# Changes to a nanobody designed against a lysidine-tRNA(Ile) synthetase C-terminal domain-containing protein

The starting design was a nanobody (VHH) that lay along two strands of its target, a lysidine-tRNA(Ile) synthetase C-terminal domain-containing protein from Bacteroidota. All structures and effects described here are model predictions, plausible but not verified by experiment.

Target sequence: MFVDENALQFPLILRTKQNGDKFIPLGMKGFKKISDYFIDEKVPLHLKSDIPILVNGNGEVIWIAGMRQDNRYKLTKATKKVAIFELENY

Starting nanobody: QVQLQESGGGLVAAGGSLRLSCAASGNLFNLTQIGWYRQAPGKERELVASIIGRFLTMYADSVKGRFTISRDNAKNTVYLAMASLKPEDTAVYYCAASPATSGREIVIRPNQFDYWGQGTQVTVSS

Predicted structure:
């Protein structure tokens, strides 16, 4: 996952879903609850609590790890520096 | 609490490869972040790559596709495999780590690590 480094506000938080979490899925204009997104993607119930969510210092969701980036955090023509995040099982 | 010891640095020609190792004296499972930073003369220390928790890897754009971070839990060792080396990769490379927290949240602060190694020199000749 590629993100504009200037959009990041440290510290970032890596956590699991919390009630009321929402994001703007990449390519979309409106907010979607992460719970609804997991239903639409047919995420098994037992995995929903294990999916990492990357959160910006301002409280906005950046990335549902391995699944979907928030549209506010995509690269643009103005992007000068890029941060790169990869999901890997260690 | 945790001691970090880097090895594997040296002199290498441009286009060459090296693998750096970071041996930890403590259990890697007790760390929330561990990774590699570098500092060239007259420049600020910069992130190269880090492993965050058990799931996430972060890379600087300048090294993506050329460098790979990995770990061997049995050996308490983190590696940086460096390929297609360039003269601008010349720096002292530091292993750095942060201790585990009691919560399930991981706070990512790229400039605030509790444990640092002594560094290993990498020199890439043109």
């Amino acid at each position: 996952m590629f993100v504009d480094e200037n959009a990041l506000q440290f510290p970032l938080i890596l956590r699991t879903k919390q009630n009321g979490d929402k994001f703007i899925p990449l390519g979309m204009k409106g907010f979607k609850k992460i719970s609804d997104y997991f239903i639409d993607e047919k995420v098994p119930l037992h995995l929903k609590s294990d999916i990492p969510i990357l959160v910006n210092g301002n409280g906005e969701v950046i990335w549902i790890a391995g699944m979907r980036q928030d549209n506010r955090y995509k690269l643009t023509k103005a992007t000068k520096k890029v941060a790169i995040f990869e999901l890997e099982n260690y | 609490q945790v001691q970090l010891q880097e090895s594997g640095g040296g002199l290498v020609a441009a286009g060459g490869s090296l693998r750096l190792s970071c041996a930890a004296s403590g259990n890697l499972f007790n760390l929330t972040q561990i990774g590699w930073y570098r500092q060239a003369p007259g420049k600020e220390r910069e992130l190269v790559a880090s492993i965050i928790g058990r799931f996430l890897t972060m890379y600087a754009d300048s090294v993506k596709g050329r460098f790979t971070i990995s770990r061997d839990n049995a050996k308490n060792t983190v590696y940086l495999a460096m390929a297609s080396l360039k003269p601008e990769d010349t720096a002292v490379y530091y292993c750095a780590a942060s201790p585990a927290t009691s919560g399930r949240e991981i706070v990512i602060r790229p400039n605030q690590f509790d444990y640092w190694g002594q560094g290993t020199q990498v020199t890439v000749s043109s």

Residues are numbered sequentially along each chain, without an antibody numbering scheme. The binder's CDR2 paired through its backbone with target Ile84, Glu86 and Glu88, while CDR3 paired with target Leu12 and Leu14. Binder Lys64, in the framework, formed a salt bridge with target Glu86. Each mutant was made from, and compared with, the best design up to that point, called the reference.

## L56R

Binder Leu56, in CDR2, rested against target Leu14, Trp63 and Phe85. Next to the reference, L56R was predicted to bind worse. Arginine gained a salt bridge and a backbone hydrogen bond with target Glu86 but left the hydrophobic patch, and the binder's hydrogen bonds to target Tyr90 disappeared. The new charge pair probably could not replace the nonpolar packing.

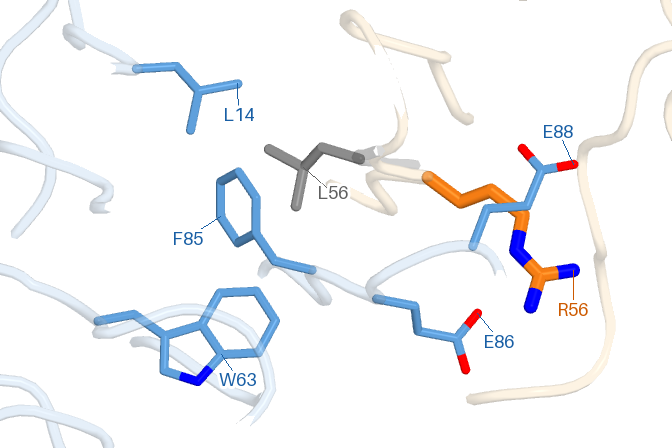
L56R with target Leu14, Trp63, Phe85 and Glu86, showing the old side chain in gray, the new one in orange and target residues in blue. Each close-up shows one of several predicted models, with close polar atoms joined by dashes; the description keeps to bonds found in a majority of the models.

## V107I

Binder Val107, in CDR3, touched target Pro11. V107I was flagged as probably indistinguishable from the reference in affinity. Isoleucine met the same proline, so its extra carbon apparently added little.

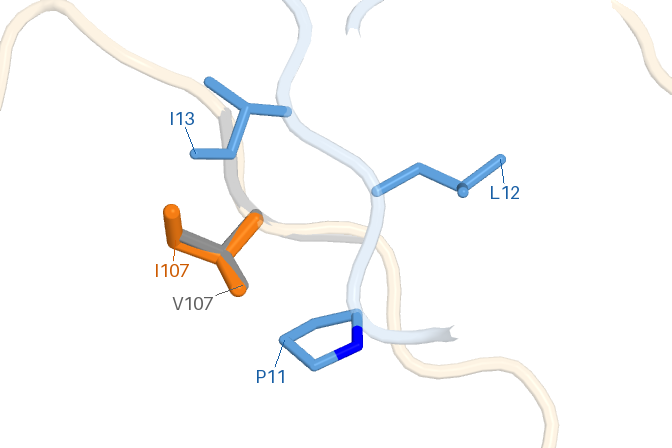
V107I with target Pro11, Leu12 and Ile13.

## T57L and R109S

Binder Thr57 (CDR2) hydrogen-bonded to target Tyr90 and the Glu86 backbone, and binder Arg109 (CDR3) leaned on target Pro11. The mutant was predicted to be as good a binder as the reference. Leu57 kept the backbone bond and lay against target Glu86 and Glu88, while Ser109 only grazed the proline. Several contacts with target Tyr90 vanished, suggesting that they were dispensable or offset.

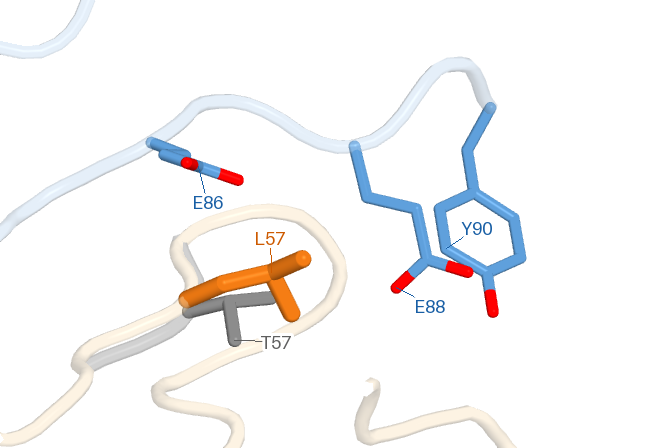
T57L with target Glu86, Glu88 and Tyr90.

## F55Y

Binder Phe55, in CDR2, lay on target Pro52 and paired with the Glu88 backbone. F55Y and the reference bound equally well in the model. Tyrosine preserved both interactions, and its hydroxyl found no partner.

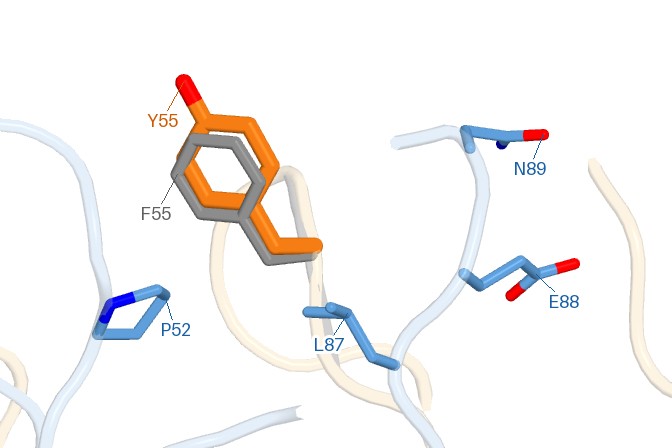
F55Y with target Pro52, Leu87 and Glu88.

## I106V

Binder Ile106, in CDR3, met target Leu14 through both packing and backbone hydrogen bonding. The predicted affinity of I106V was about that of the reference. Valine lost the packing but kept the backbone bond, probably the more important interaction.

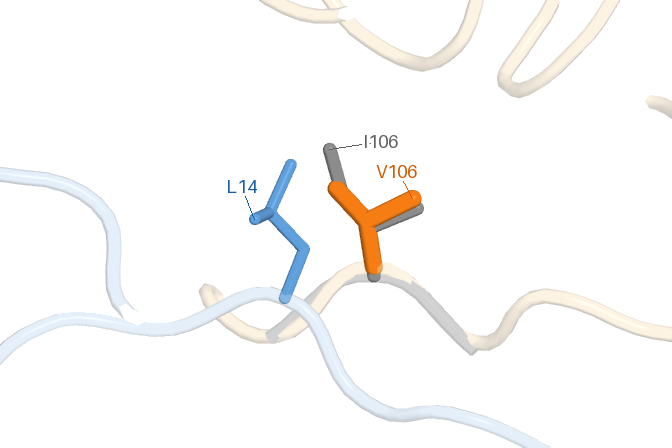
I106V with target Leu14.

## I51V and M58L

In CDR2, binder Ile51 touched target Tyr90, and binder Met58 touched target Phe85. This mutant was expected to be as good a binder as the reference. Leu58 reached target Ala83 as well as Phe85, whereas Val51 made no stable contact and the hydrogen bonds to target Tyr90 were lost. The changes may have been neutral or may have cancelled.

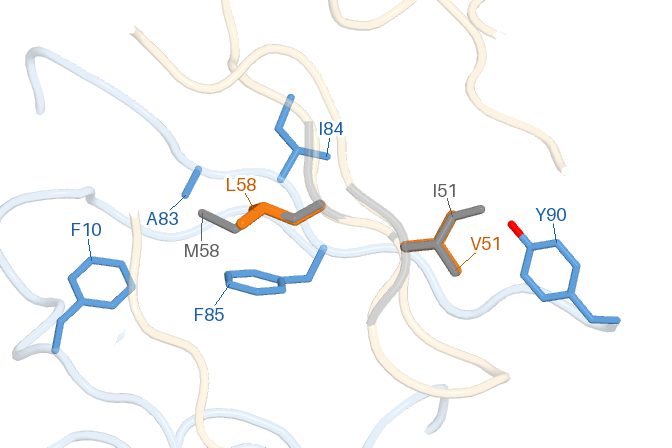
I51V and M58L with target Ala83, Phe85 and Tyr90.

## R109Y

Binder Arg109 lay against target Pro11. Next to the reference, R109Y was predicted to bind equally well. Tyrosine took over the contact, suggesting that this position did not need a charge.

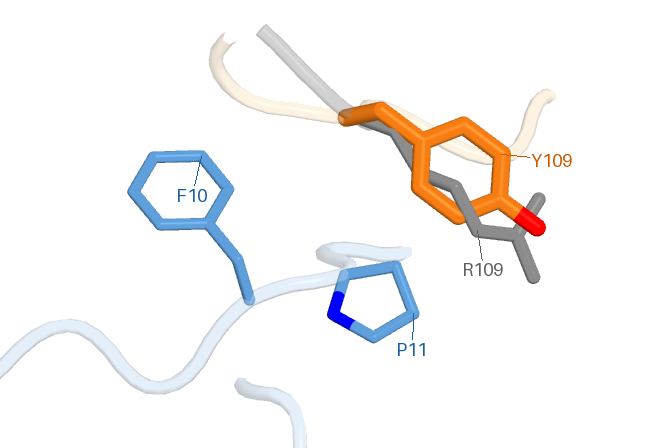
R109Y with target Phe10 and Pro11.

## Y59N

Binder Tyr59, in CDR2, paired with the backbone of target Ile84 and rested on Glu86. Y59N was probably indistinguishable from the reference in predicted binding. Asparagine retained the pairing and hydrogen-bonded to target Glu86, perhaps compensating for the ring and for lost bonds to target Tyr90.

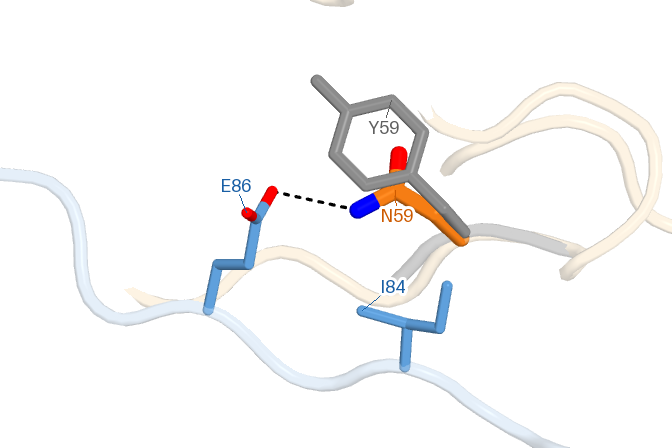
Y59N with target Ile84 and Glu86.

## F55R

The ring of binder Phe55 sat on target Pro52, beside the backbone bond to Glu88. F55R was predicted to be a better binder and became the reference. Arginine kept both interactions, added packing with target Leu87 and hydrogen-bonded to the backbone of target Asp50, although some bonds to target Tyr90 were lost. Its long stem and polar tip probably served this site better than either aromatic ring.

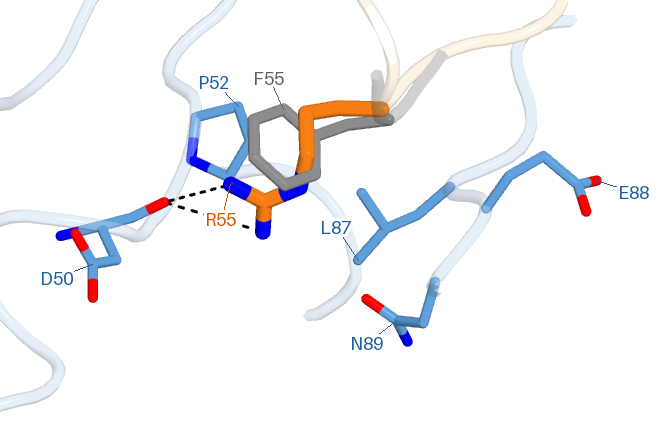
F55R with target Asp50, Pro52, Leu87 and Glu88.

## Y59Q

Binder Tyr59 lay by target Glu86, its backbone paired with Ile84. Y59Q bound as well as the reference in the model. Glutamine kept the pairing and leaned on target Ile84. As with asparagine, the backbone seemed to matter more than the side chain.

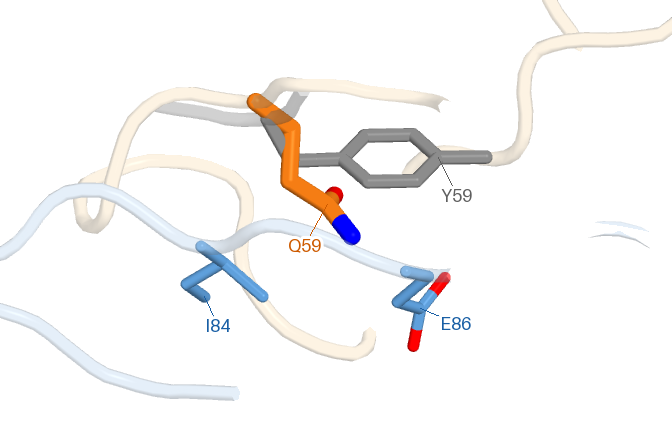
Y59Q with target Ile84 and Glu86.

## M58L

Binder Met58, now changed alone, contacted target Phe85. The mutant was predicted to bind far more tightly and became the reference. Leucine touched the same ring, so the contacts did not explain the gain. A less flexible side chain may have fitted better, with the benefit earlier masked by I51V or dependent on binder Arg55.

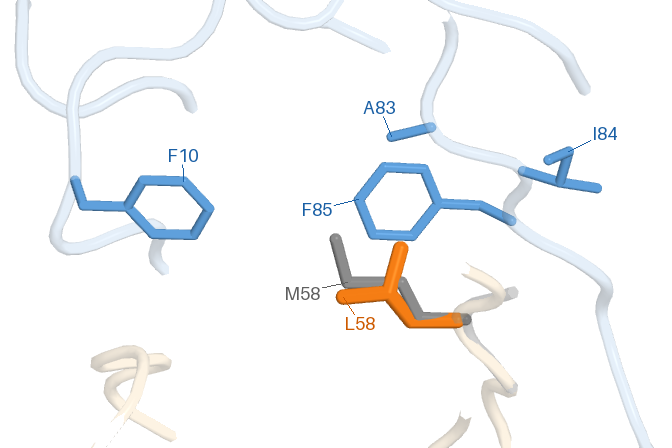
M58L with target Phe10, Ala83 and Phe85.

## E105M and I108M

In CDR3, binder Glu105 lay on target Ile13 and Arg15 and hydrogen-bonded to Gln18. Binder Ile108 packed and paired with target Leu12. The mutant was predicted to be a far worse binder than the reference. Both methionines only brushed the target, and the bonds to target Gln18 and Leu12 were gone. CDR3 had probably loosened, though neither change could be blamed alone.

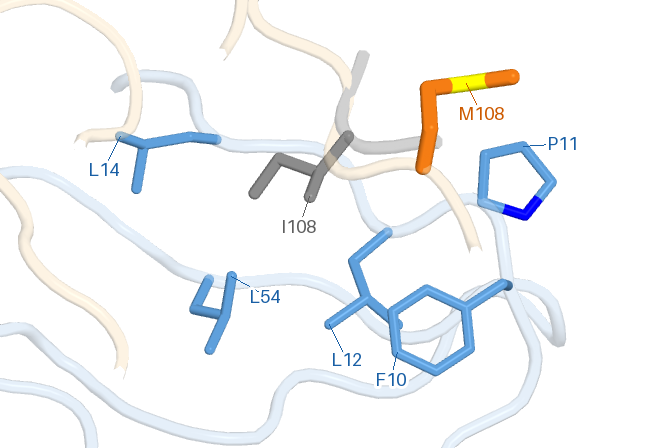
I108M with target Phe10, Pro11 and Leu12.

## R54G and L58R

In CDR2, binder Arg54 paired with the backbone of target Tyr90, and binder Leu58 rested on target Phe85. Next to the reference, the mutant was predicted to bind worse. Gly54 lost the pairing. Arg58 still reached the ring, but binder Leu56 lost it, and binder Asp61 lost a backbone bond to target Val82. Glycine's flexibility or a charge on a nonpolar surface may have outweighed a new salt bridge between binder Arg55 and target Asp50.

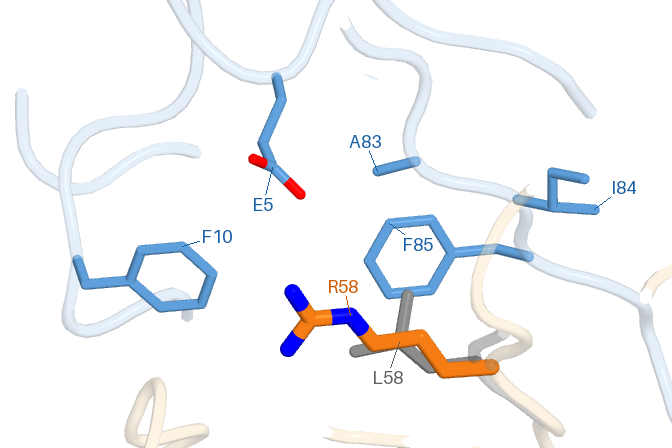
L58R with target Phe10, Ala83 and Phe85.

## L56F

Binder Leu56 occupied the patch formed by target Leu14, Trp63 and Phe85. L56F was flagged as probably far looser than the reference. Phenylalanine kept those partners and added target Leu54, but binder Arg55 shifted from target Asp50 and Pro52 toward Tyr90. The ring may have been too bulky, so size appeared to matter here as well as hydrophobicity.

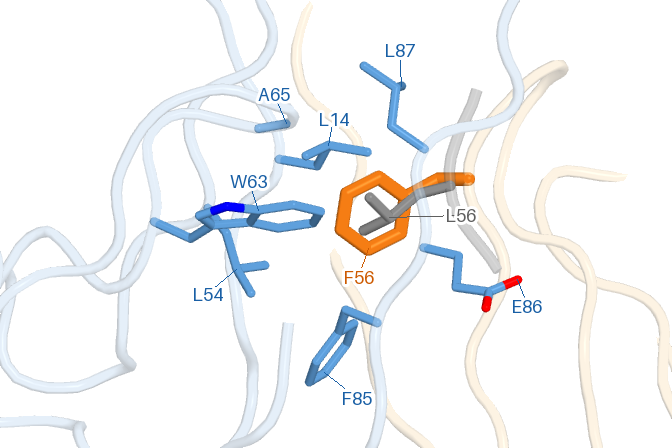
L56F with target Leu14, Leu54, Trp63 and Phe85.

## I108K

Binder Ile108 held target Leu12 by packing and backbone pairing. I108K was predicted to be a worse binder than the reference. Lysine touched target Phe10 and formed a salt bridge with Glu5, while CDR3 slipped in register: binder Ile106 now paired with target Leu12, and binder Arg104 with target Leu14. Neither lysine nor methionine had stayed on target Leu12, suggesting that the branched isoleucine anchored the loop.

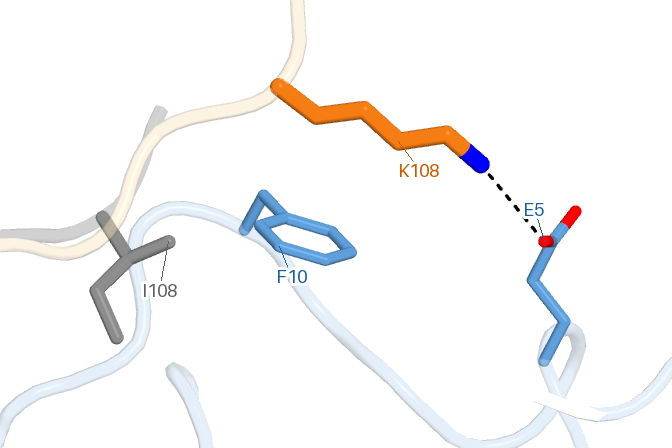
I108K with target Glu5 and Phe10, the old binder superposed on the new pose.

## R55G and E105L

Binder Arg55 contacted target Asp50, Pro52, Leu87 and Glu88, and binder Glu105 contacted target Ile13, Arg15 and Gln18. The mutant bound far worse than the reference in the model. Gly55 retained only the backbone bond to target Glu88, and Leu105 touched only target Ile13. Both loops lost packing and polar contacts, and either loss could have dominated.

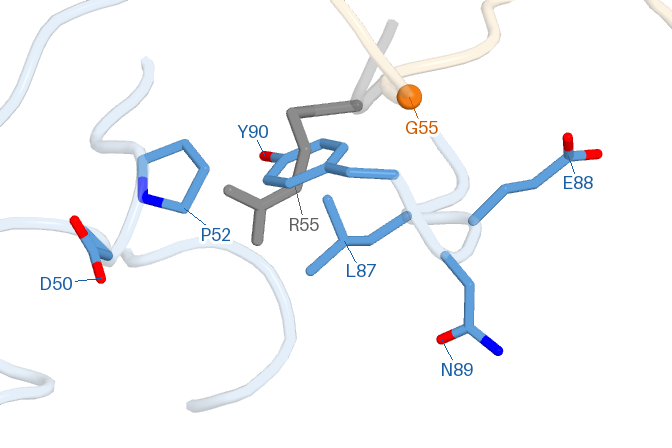
R55G with target Asp50, Pro52, Leu87 and Glu88.

## T57K and P110R

Binder Thr57 bonded to the backbone of target Glu86 and touched Glu88. Binder Pro110, in CDR3, rested on target Phe10. The mutant was predicted to bind more tightly and became the reference. Lys57 kept the backbone pairing and added a salt bridge with target Glu88, while Arg110 stayed on the phenylalanine. Positive charge probably suited this acidic target, but the changes were not tested separately.

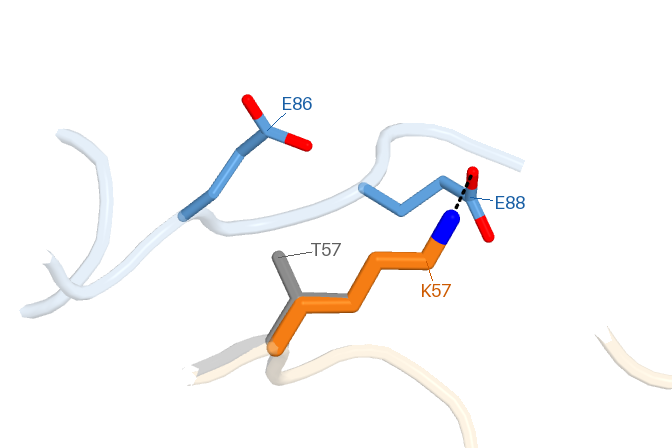
T57K with target Glu86 and Glu88.

## L31I and S102R

Neither binder Leu31 (CDR1) nor binder Ser102 (CDR3) had a lasting contact with the target. The mutant was expected to be as good a binder as the reference. Ile31 remained out of contact, and Arg102 reached target Ile13, apparently too peripheral an addition to matter.

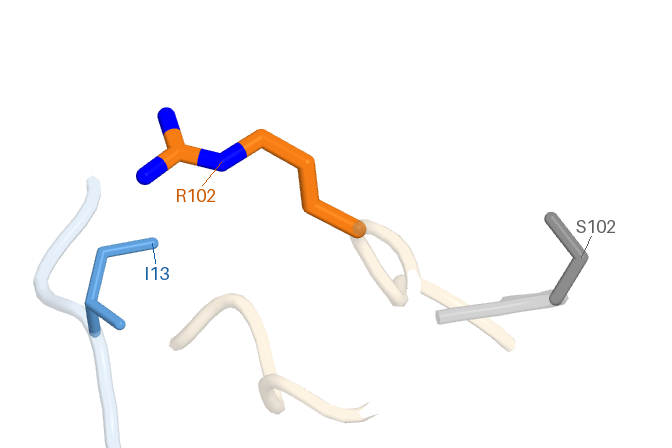
S102R with target Ile13, the old binder superposed on the new pose.

## The final design

The best design carried F55R, T57K, M58L and P110R. It had a confidently modelled interface and was predicted to bind far better than the start. In this complex, binder Arg55 lay against target Leu87 and Tyr90 and bonded to the Glu88 backbone, no longer reaching Asp50.

Final nanobody: QVQLQESGGGLVAAGGSLRLSCAASGNLFNLTQIGWYRQAPGKERELVASIIGRRLKLYADSVKGRFTISRDNAKNTVYLAMASLKPEDTAVYYCAASPATSGREIVIRRNQFDYWGQGTQVTVSS

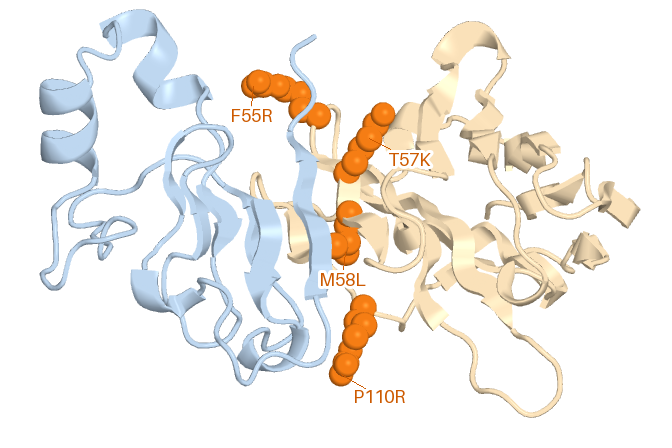
The final complex, with the target in pale blue, the binder in pale orange and side chains that differ from the start as orange spheres.

## What the target wants from a binder

The predictions favored preserving the backbone pairing of CDR2 with target Ile84, Glu86 and Glu88, and of CDR3 with target Leu12 and Leu14. They favored branched aliphatic side chains at the binder's hydrophobic contacts: Leu56 and Leu58 around target Phe85, and Ile108 on target Leu12. Long, basic side chains suited the region around target Glu88, with arginine at binder position 55 and probably lysine at 57. Binder Glu105 appeared worth keeping, although it was never changed alone.

Binder positions 59, 106, 107 and 109 tolerated the replacements tried. The predictions argued against an aromatic ring at binder position 56, positive charge at 56, 108 and possibly 58, and perhaps glycine at 54 or 55. A new salt bridge was not expected to help when it came at the cost of hydrophobic packing or strand register.